Biochemist: The target is a Citrus protein containing a ubiquitin-like protease family domain, and this sequence may be just one domain of it.

Target: MIWTMKLYEELKKIGMTMKYKFINPAAVSLSGRANTNKSRIDRTKIIVSQLEGIQSGQLCFMPYNPKFHWVLIVIDMDSNTIYYLDPMRQPMHMDLRLLLNNAMARLNVKESASSNKVKVNWATVKAPRQPGNVECGFYVMSYMQDIIADNSVLKEDFFGKKTYNEEEIDEIRKEWASFVLEKL

Starting minibinder, 91 residues: SPNSQQTKEQLAAIAEILVKALARNKKRSAEQSRLMEELKKAIERLPGDDSAIDEMADIGKKLKAIAKKSGQHNVDRAAYLLLNAIRDYRQ

Modelled complex:
Amino acid sequence: MIWTMKLYEELKKIGMTMKYKFINPAAVSLSGRANTNKSRIDRTKIIVSQLEGIQSGQLCFMPYNPKFHWVLIVIDMDSNTIYYLDPMRQPMHMDLRLLLNNAMARLNVKESASSNKVKVNWATVKAPRQPGNVECGFYVMSYMQDIIADNSVLKEDFFGKKTYNEEEIDEIRKEWASFVLEKL
Amino acid sequence: SPNSQQTKEQLAAIAEILVKALARNKKRSAEQSRLMEELKKAIERLPGDDSAIDEMADIGKKLKAIAKKSGQHNVDRAAYLLLNAIRDYRQ
């Protein structure tokens, strides 16, 4: 959440806010909610409302933390593709896939006046892999910075980058800490 | 179709990101320190001197090459962002 605020403020200063949109992670989380059909419908509606108005050429970032494990979802509405980036390289949860498939389907119905239906394409990205269990939030932060710098990393598996070293992660920690202190 | 328009102010802001990445890097080489100072000077000239954009591009390419060989990902990332922004500005 706070990291995406920092990225948005930076994008504003450099004139790139039209290229990227951010979904609030709380909108997709079950935190404090039962996993019911009503809860899934409510989350789907919130995601749909946040995806409405995505412009051509705009990538949508959705950091997601279902159970103490951060992943990054990147949605490209132009190609109807959803990129999945997991610092631990674990299989995607089916609840997440169902949730996003339903949201994309609703968006296609609302915007479609044509008979052309495009199937949602899911792509698992071989992004840098964390060596342990505790750095996933900072890995997701680093993914977003790398994608903003060069969108092609999504299709090129970050050009084979295996991991982020301790110095790279420490720089992300420092940037995050500085922003948090600035907002106090 | 036109891309989002970059301005000289936005190029300067992006170049400042690269300056900050270099300033924070403890393993910065002497050559990178010299190039960082040249970049600061080019940023100051930019409002009134369009040749500063060409200089910033040359500096960015050199910084990116050094950072890539040295594994300085944050500097490499910032340099790539600057070079892409200059490319878009020139269109």
């Amino acid at each position: 959440m706070i990291w995406t605020m920092k990225l948005y403020e930076e994008l504003k200063k450099i004139g790139m806010t039209m290229k990227y949109k951010f979904i609030n992670p709380a909108a997709v989380s079950l935190s404090g909610r039962a996993n019911t059909n009503k809860s899934r419908i409510d989350r789907t509606k919130i995601i749909v409302s946040q995806l409405e108005g995505i412009q051509s050429g705009q990538l949508c970032f959705m950091p997601y933390n279902p159970k103490f494990h951060w992943v990054l979802i990147v949605i490209d509405m132009d190609s109807n593709t959803i990129y999945y980036l997991d610092p631990m390289r674990q299989p995607m949860h089916m609840d997440l896939r169902l949730l996003l498939n339903n949201a994309m389907a609703r968006l296609n119905v609302k915007e479609s006046a044509s008979s052309n239906k495009v199937k949602v394409n899911w792509a698992t990205v071989k992004a840098p892999r964390q060596p342990g269990n505790v750095e996933c939030g900072f890995y997701v932060m680093s993914y977003m910075q790398d994608i903003i710098a060069d969108n092609s990393v999504l299709k090129e598996d970050f050009f084979g980058k295996k991991t982020y070293n301790e110095e790279e992660i420490d720089e992300i920690r420092k940037e995050w800490a500085s922003f948090v202190l600035e907002k106090l | 179709s036109p891309n989002s328009q970059q301005t000289k102010e936005q190029l300067a802001a992006i170049a400042e990101i690269l300056v900050k990445a270099l300033a924070r890097n403890k393993k910065r080489s002497a050559e990178q320190s010299r190039l960082m100072e040249e970049l600061k000077k080019a940023i100051e000239r930019l409002p009134g001197d369009d040749s500063a954009i060409d200089e910033m591009a040359d500096i960015g390419k050199k910084l990116k090459a050094i950072a890539k060989k040295s594994g300085q990902h944050n500097v490499d990332r910032a340099a790539y962002l600057l070079l892409n922004a200059i490319r878009d500005y020139r269109q």

What is the site like?

Structural biologist: It is mostly helical. The target's Ile14, Met16, Ile148 and Ala149 offer nonpolar surface, Lys19 a positive charge, and Asp146, Asp150, Glu168, Glu171 and Glu175 negative ones. The binder meets it mainly with helices 1 and 4. All structures and effects on binding here are computed estimates, not measurements.

Biochemist: Suppose the binder carries Gln10Phe + Ile14Val. Does it become a poorer binder?

Structural biologist: Yes, it is predicted to be far poorer. In helix 1, the binder's Gln10 lies against target Ile14 and Gly15, and its own Ile14 also meets target Ile14. The candidate has no reliable pose. Added bulk at 10 or shorter reach at 14 could be responsible. The start remains the working design.

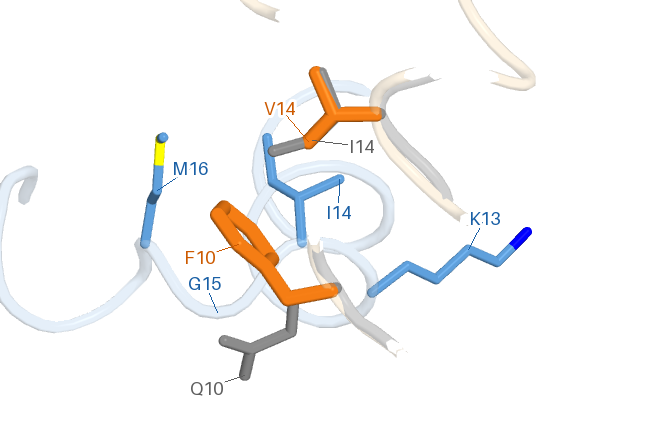
Gln10Phe + Ile14Val laid onto the earlier pose near target Ile14 and Gly15, with old side chains gray, new ones orange and target residues blue. Dashes in these pictures mark polar contacts in a single prediction; only those that persist from model to model count as bonds in the text.

Biochemist: What's Gln6Glu + Lys27Ala likely to do to binding?

Structural biologist: Likely diminish it. Both are loop positions: Gln6 grazes target Ile14, Gly15 and Met16, and Lys27 grazes target Glu167. No convincing complex emerges. Placing a charge beside nonpolar surface may hurt, as may removing a weak attraction.

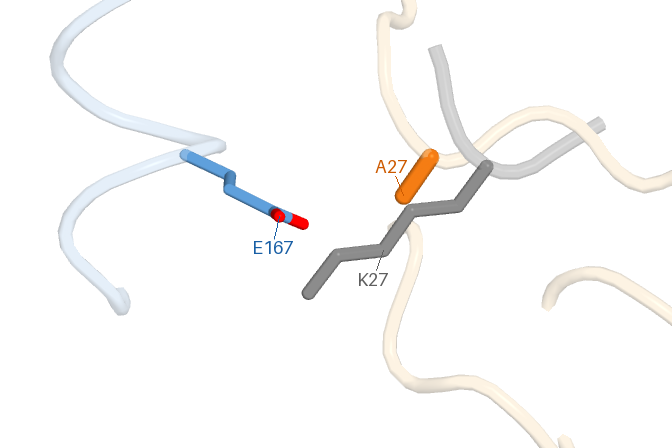
Lys27Ala beside target Glu167.

Biochemist: Could Ser4Lys boost affinity?

Structural biologist: No, predicted binding falls. Ser4, in a loop, just brushes target Lys19, and the candidate cannot be placed with confidence. Repulsion between the lysines is plausible.

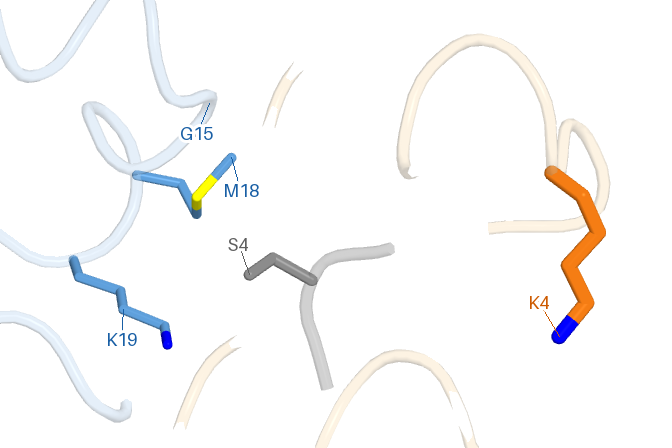
Ser4Lys laid onto the earlier pose near target Met18 and Lys19.

Biochemist: Suppose Gln6Phe + Asp88Glu is present. Is the binder poorer?

Structural biologist: No, it is predicted to be far better, and this becomes the working design. Phe6 rests against target Met16, which glutamine only skims, and Glu88 in helix 4 keeps the salt bridge to target Lys19. Binder Ala13 and Ile17 gain contact with target Lys13 and Ile14, and binder Asn74 gains a hydrogen bond to the backbone of target Glu168. An aromatic ring suits methionine, but neither mutation can be credited alone.

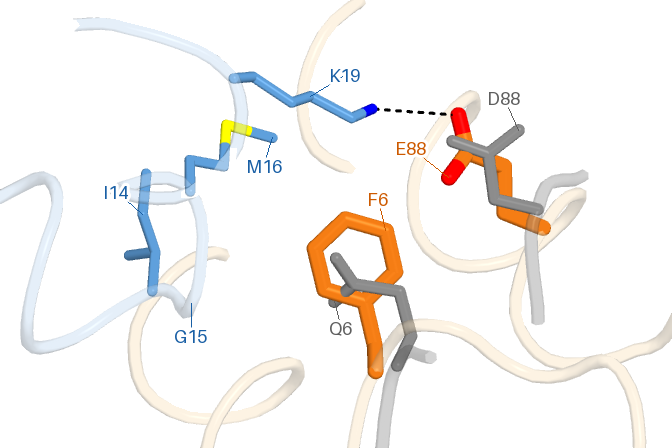
Gln6Phe + Asp88Glu with target Met16 and Lys19.

Biochemist: What's Lys26Met + Leu81Phe likely to do?

Structural biologist: Likely diminish binding greatly. Loop residue Lys26 sits near the like-charged target Lys174, while methionine makes no lasting contact. In helix 4, Leu81 touches target Met16 and Ala149, and phenylalanine adds target Ile14 and Ile148. But the binder shifts, and its Gln10 trades its packing for a hydrogen bond to the backbone of target Gly15. The ring may be too bulky, though its effect isn't isolated.

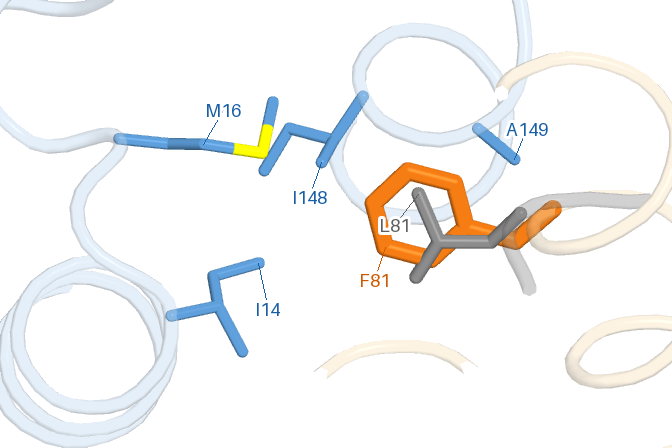
Leu81Phe among target Ile14, Met16, Ile148 and Ala149.

Biochemist: Could Arg24Tyr strengthen binding?

Structural biologist: No, it likely reduces it. Arg24 in helix 1 lies against target Glu175. Tyrosine reaches target Glu171, Lys174 and Glu175 and hydrogen-bonds to Ser178, while binder Leu81 loses target Ala149. Positive charge may matter more than broad contact on this acidic stretch.

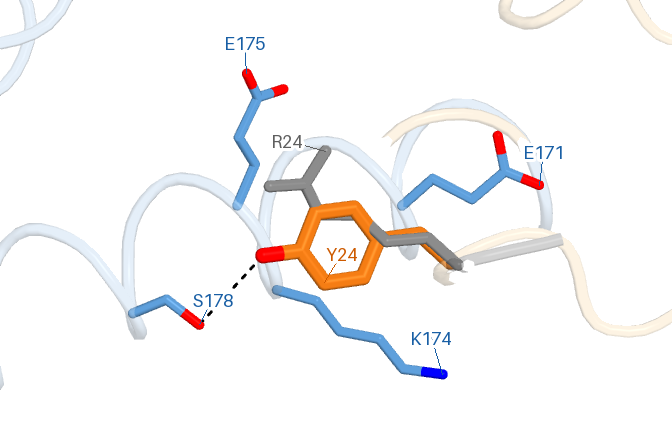
Arg24Tyr with target Glu171, Lys174, Glu175 and Ser178.

Biochemist: Suppose it has Asn25Ala + Asn84Trp. Does binding suffer?

Structural biologist: Yes, severely in the prediction. Loop residue Asn25 hydrogen-bonds to target Glu171, and Asn84 in helix 4 lightly touches target Ala149. The candidate finds no dependable pose. Alanine cannot make that side-chain bond, and tryptophan may not fit.

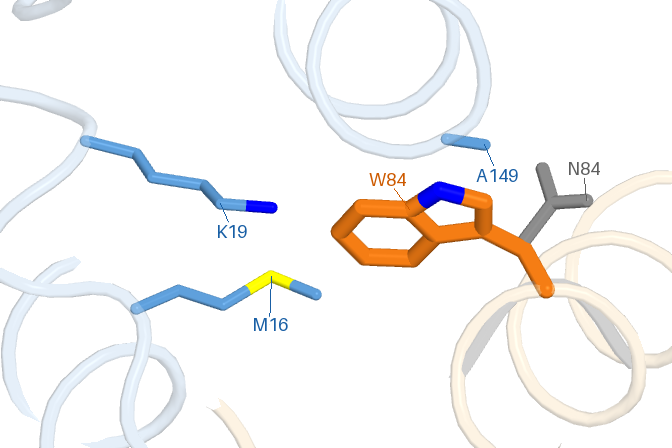
Asn84Trp laid onto the earlier pose near target Met16, Lys19 and Ala149.

Biochemist: What should Arg77Met do to binding?

Structural biologist: Likely weaken it sharply. Arg77 in helix 4 hydrogen-bonds to target Gln145, forms a salt bridge with Asp146 and lies against Ala149. With methionine, the placement becomes uncertain, presumably because a nonpolar chain cannot replace those polar bonds.

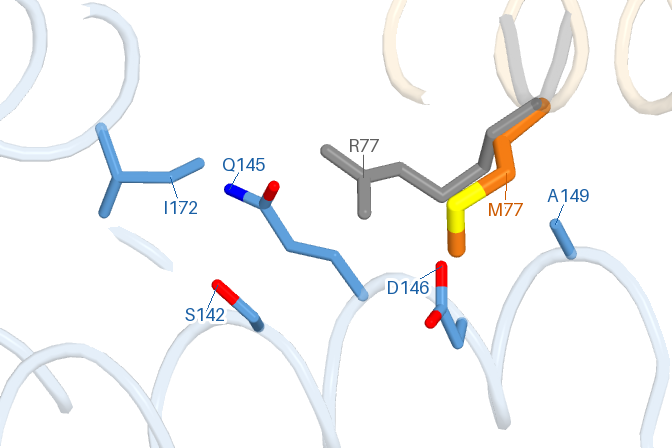
Arg77Met laid onto the earlier pose near target Gln145, Asp146 and Ala149.

Biochemist: Could Asn74Asp raise affinity?

Structural biologist: No, predicted affinity drops steeply. Asn74 in helix 4 hydrogen-bonds to target Glu171 and the backbone of Glu168. Aspartate gives no trustworthy pose, probably because it replaces a hydrogen-bond donor with a negative charge among acids.

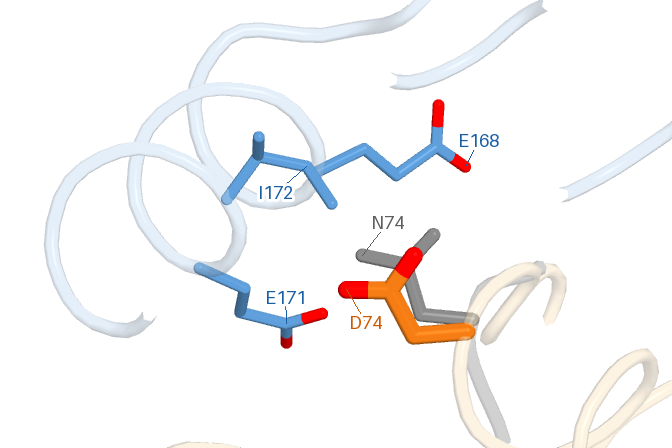
Asn74Asp laid onto the earlier pose near target Glu168 and Glu171.

Biochemist: Suppose Tyr80Arg is present. Is that a poorer binder?

Structural biologist: No, a better one by prediction, and it becomes the working design. Tyr80 in helix 4 rests on target Ala149 and Asp150, whereas arginine forms a salt bridge with Asp150, suggesting a better charge match. Binder Leu81 gains target Ile148, and binder Asn84 bonds to the backbone of target Ala149, although helix 1 gives up some packing.

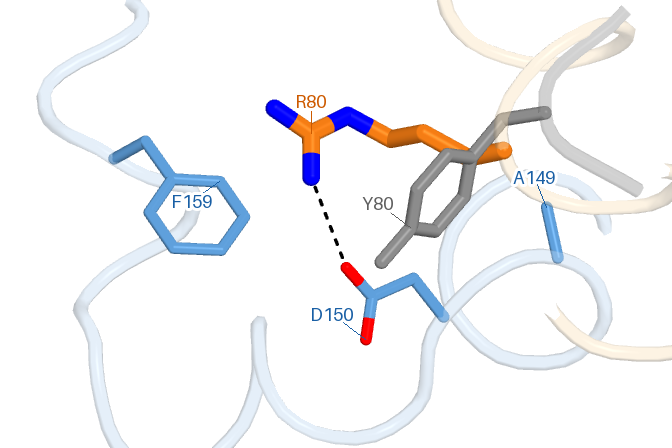
Tyr80Arg with target Ala149, Asp150 and Phe159.

Biochemist: What's Arg77Asn + Leu81Phe likely to do?

Structural biologist: Likely diminish binding greatly. Asn77 hydrogen-bonds to target Asp146 but lacks arginine's salt bridge and its bond to target Gln145. Phe81 exchanges target Ile148 for target Ile14. Either could hurt, as the earlier candidates at these positions suggest.

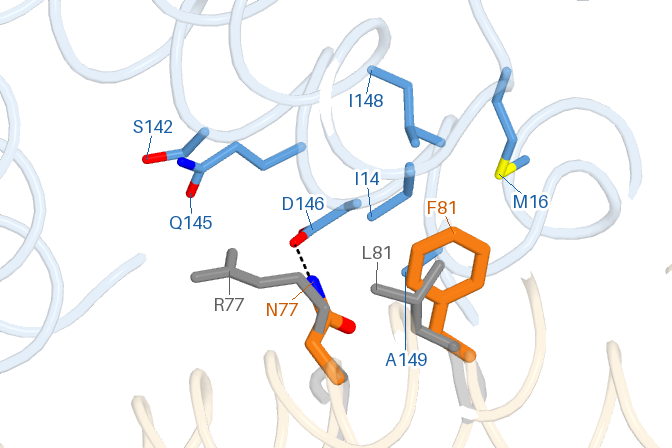
Arg77Asn + Leu81Phe with target Ile14, Gln145, Asp146 and Ile148.

Biochemist: Could Asn84Ser boost binding?

Structural biologist: No, it likely reduces it. Asn84 hydrogen-bonds to the backbone of target Ala149, while serine, perhaps too short, keeps no stable contact.

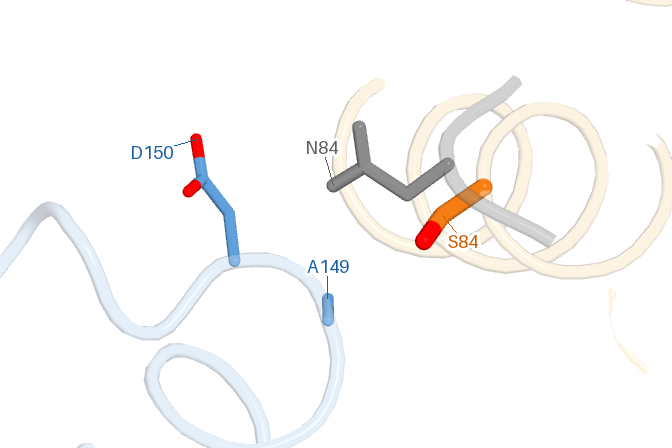
Asn84Ser beside target Ala149 and Asp150.

Biochemist: Suppose it carries Glu88Gln. Is it poorer?

Structural biologist: No, it is predicted to be about as good, and the working design keeps Glu88. The salt bridge to target Lys19 becomes a hydrogen bond, so a neutral polar partner seems sufficient.

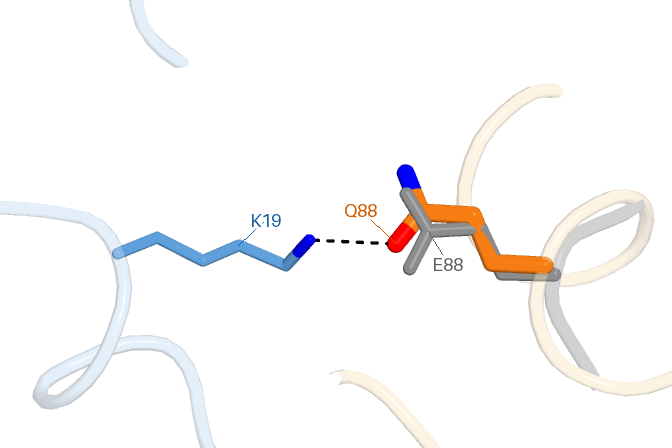
Glu88Gln beside target Lys19.

Biochemist: What's the likely effect of His73Lys?

Structural biologist: Much weaker predicted binding. His73 in helix 4 hydrogen-bonds to target Asp146 and nestles against Lys161, Tyr164 and Glu168. Lysine keeps only Glu168. Binder Lys27 gains a salt bridge to target Glu167, but binder Arg24 loses its bridge to target Glu175. The ring's fit appears to matter more than charge here.

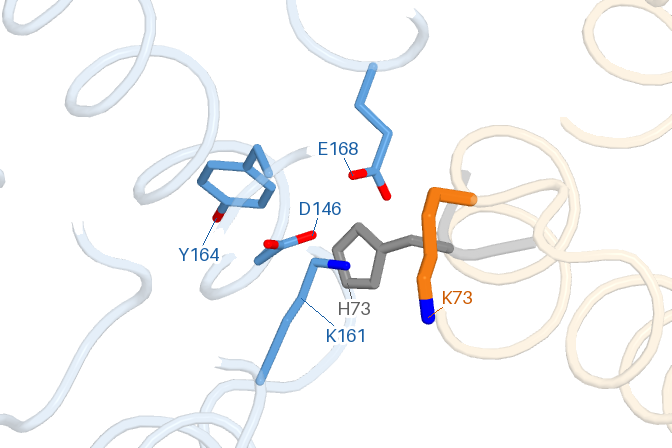
His73Lys with target Asp146, Lys161, Tyr164 and Glu168.

Biochemist: Could Gln10Asn + Asp76Leu improve affinity?

Structural biologist: Yes, it likely does, and both mutations join the working design. Asn10 keeps contact with target Ile14, gives up Gly15 and hydrogen-bonds to the backbone of target Lys13. Position 76 in helix 4 has no persistent target contact with either residue. Binder Arg77 loses some packing and Arg80 its salt bridge, so the contacts don't fully explain the gain, and neither mutation is isolated.

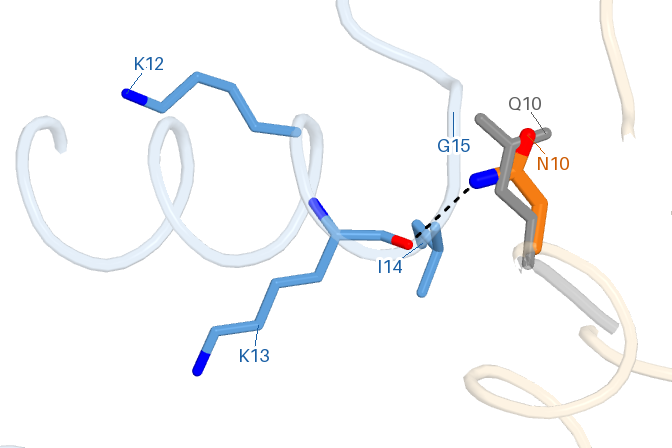
Gln10Asn with target Lys13, Ile14 and Gly15.

Biochemist: Which design comes out best?

Structural biologist: That one, predicted to bind far better than the start, with a confidently modelled interface. It carries Gln6Phe + Gln10Asn + Asp76Leu + Tyr80Arg + Asp88Glu.

Final design: SPNSQFTKENLAAIAEILVKALARNKKRSAEQSRLMEELKKAIERLPGDDSAIDEMADIGKKLKAIAKKSGQHNVLRAARLLLNAIREYRQ

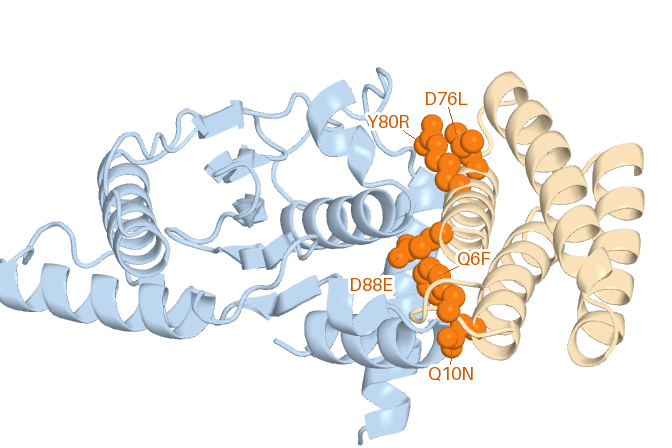
The final complex, with the target pale blue, the binder pale orange and side chains that differ from the start as orange spheres.

Biochemist: So what does this target want from a binder?

Structural biologist: The predictions favor positive charges and hydrogen-bond donors facing its acidic surface: binder His73 and Arg77 at target Asp146, Arg80 at target Asp150, and Arg24 at target Glu171 and Glu175, with asparagine kept at 74. They favor binder Phe6, Ile14 and Leu81 over the nonpolar patch around target Ile14 and Met16. Binder Asn10 and Asn84 reach the target's backbone, and glutamate or glutamine at 88 suits target Lys19.

They disfavor, in the binder, lysine at 4 or 73, tyrosine at 24, aspartate at 74, methionine at 77 and serine at 84. Large aromatics at 10, 81 and 84 also look risky, though that evidence comes only from paired mutations.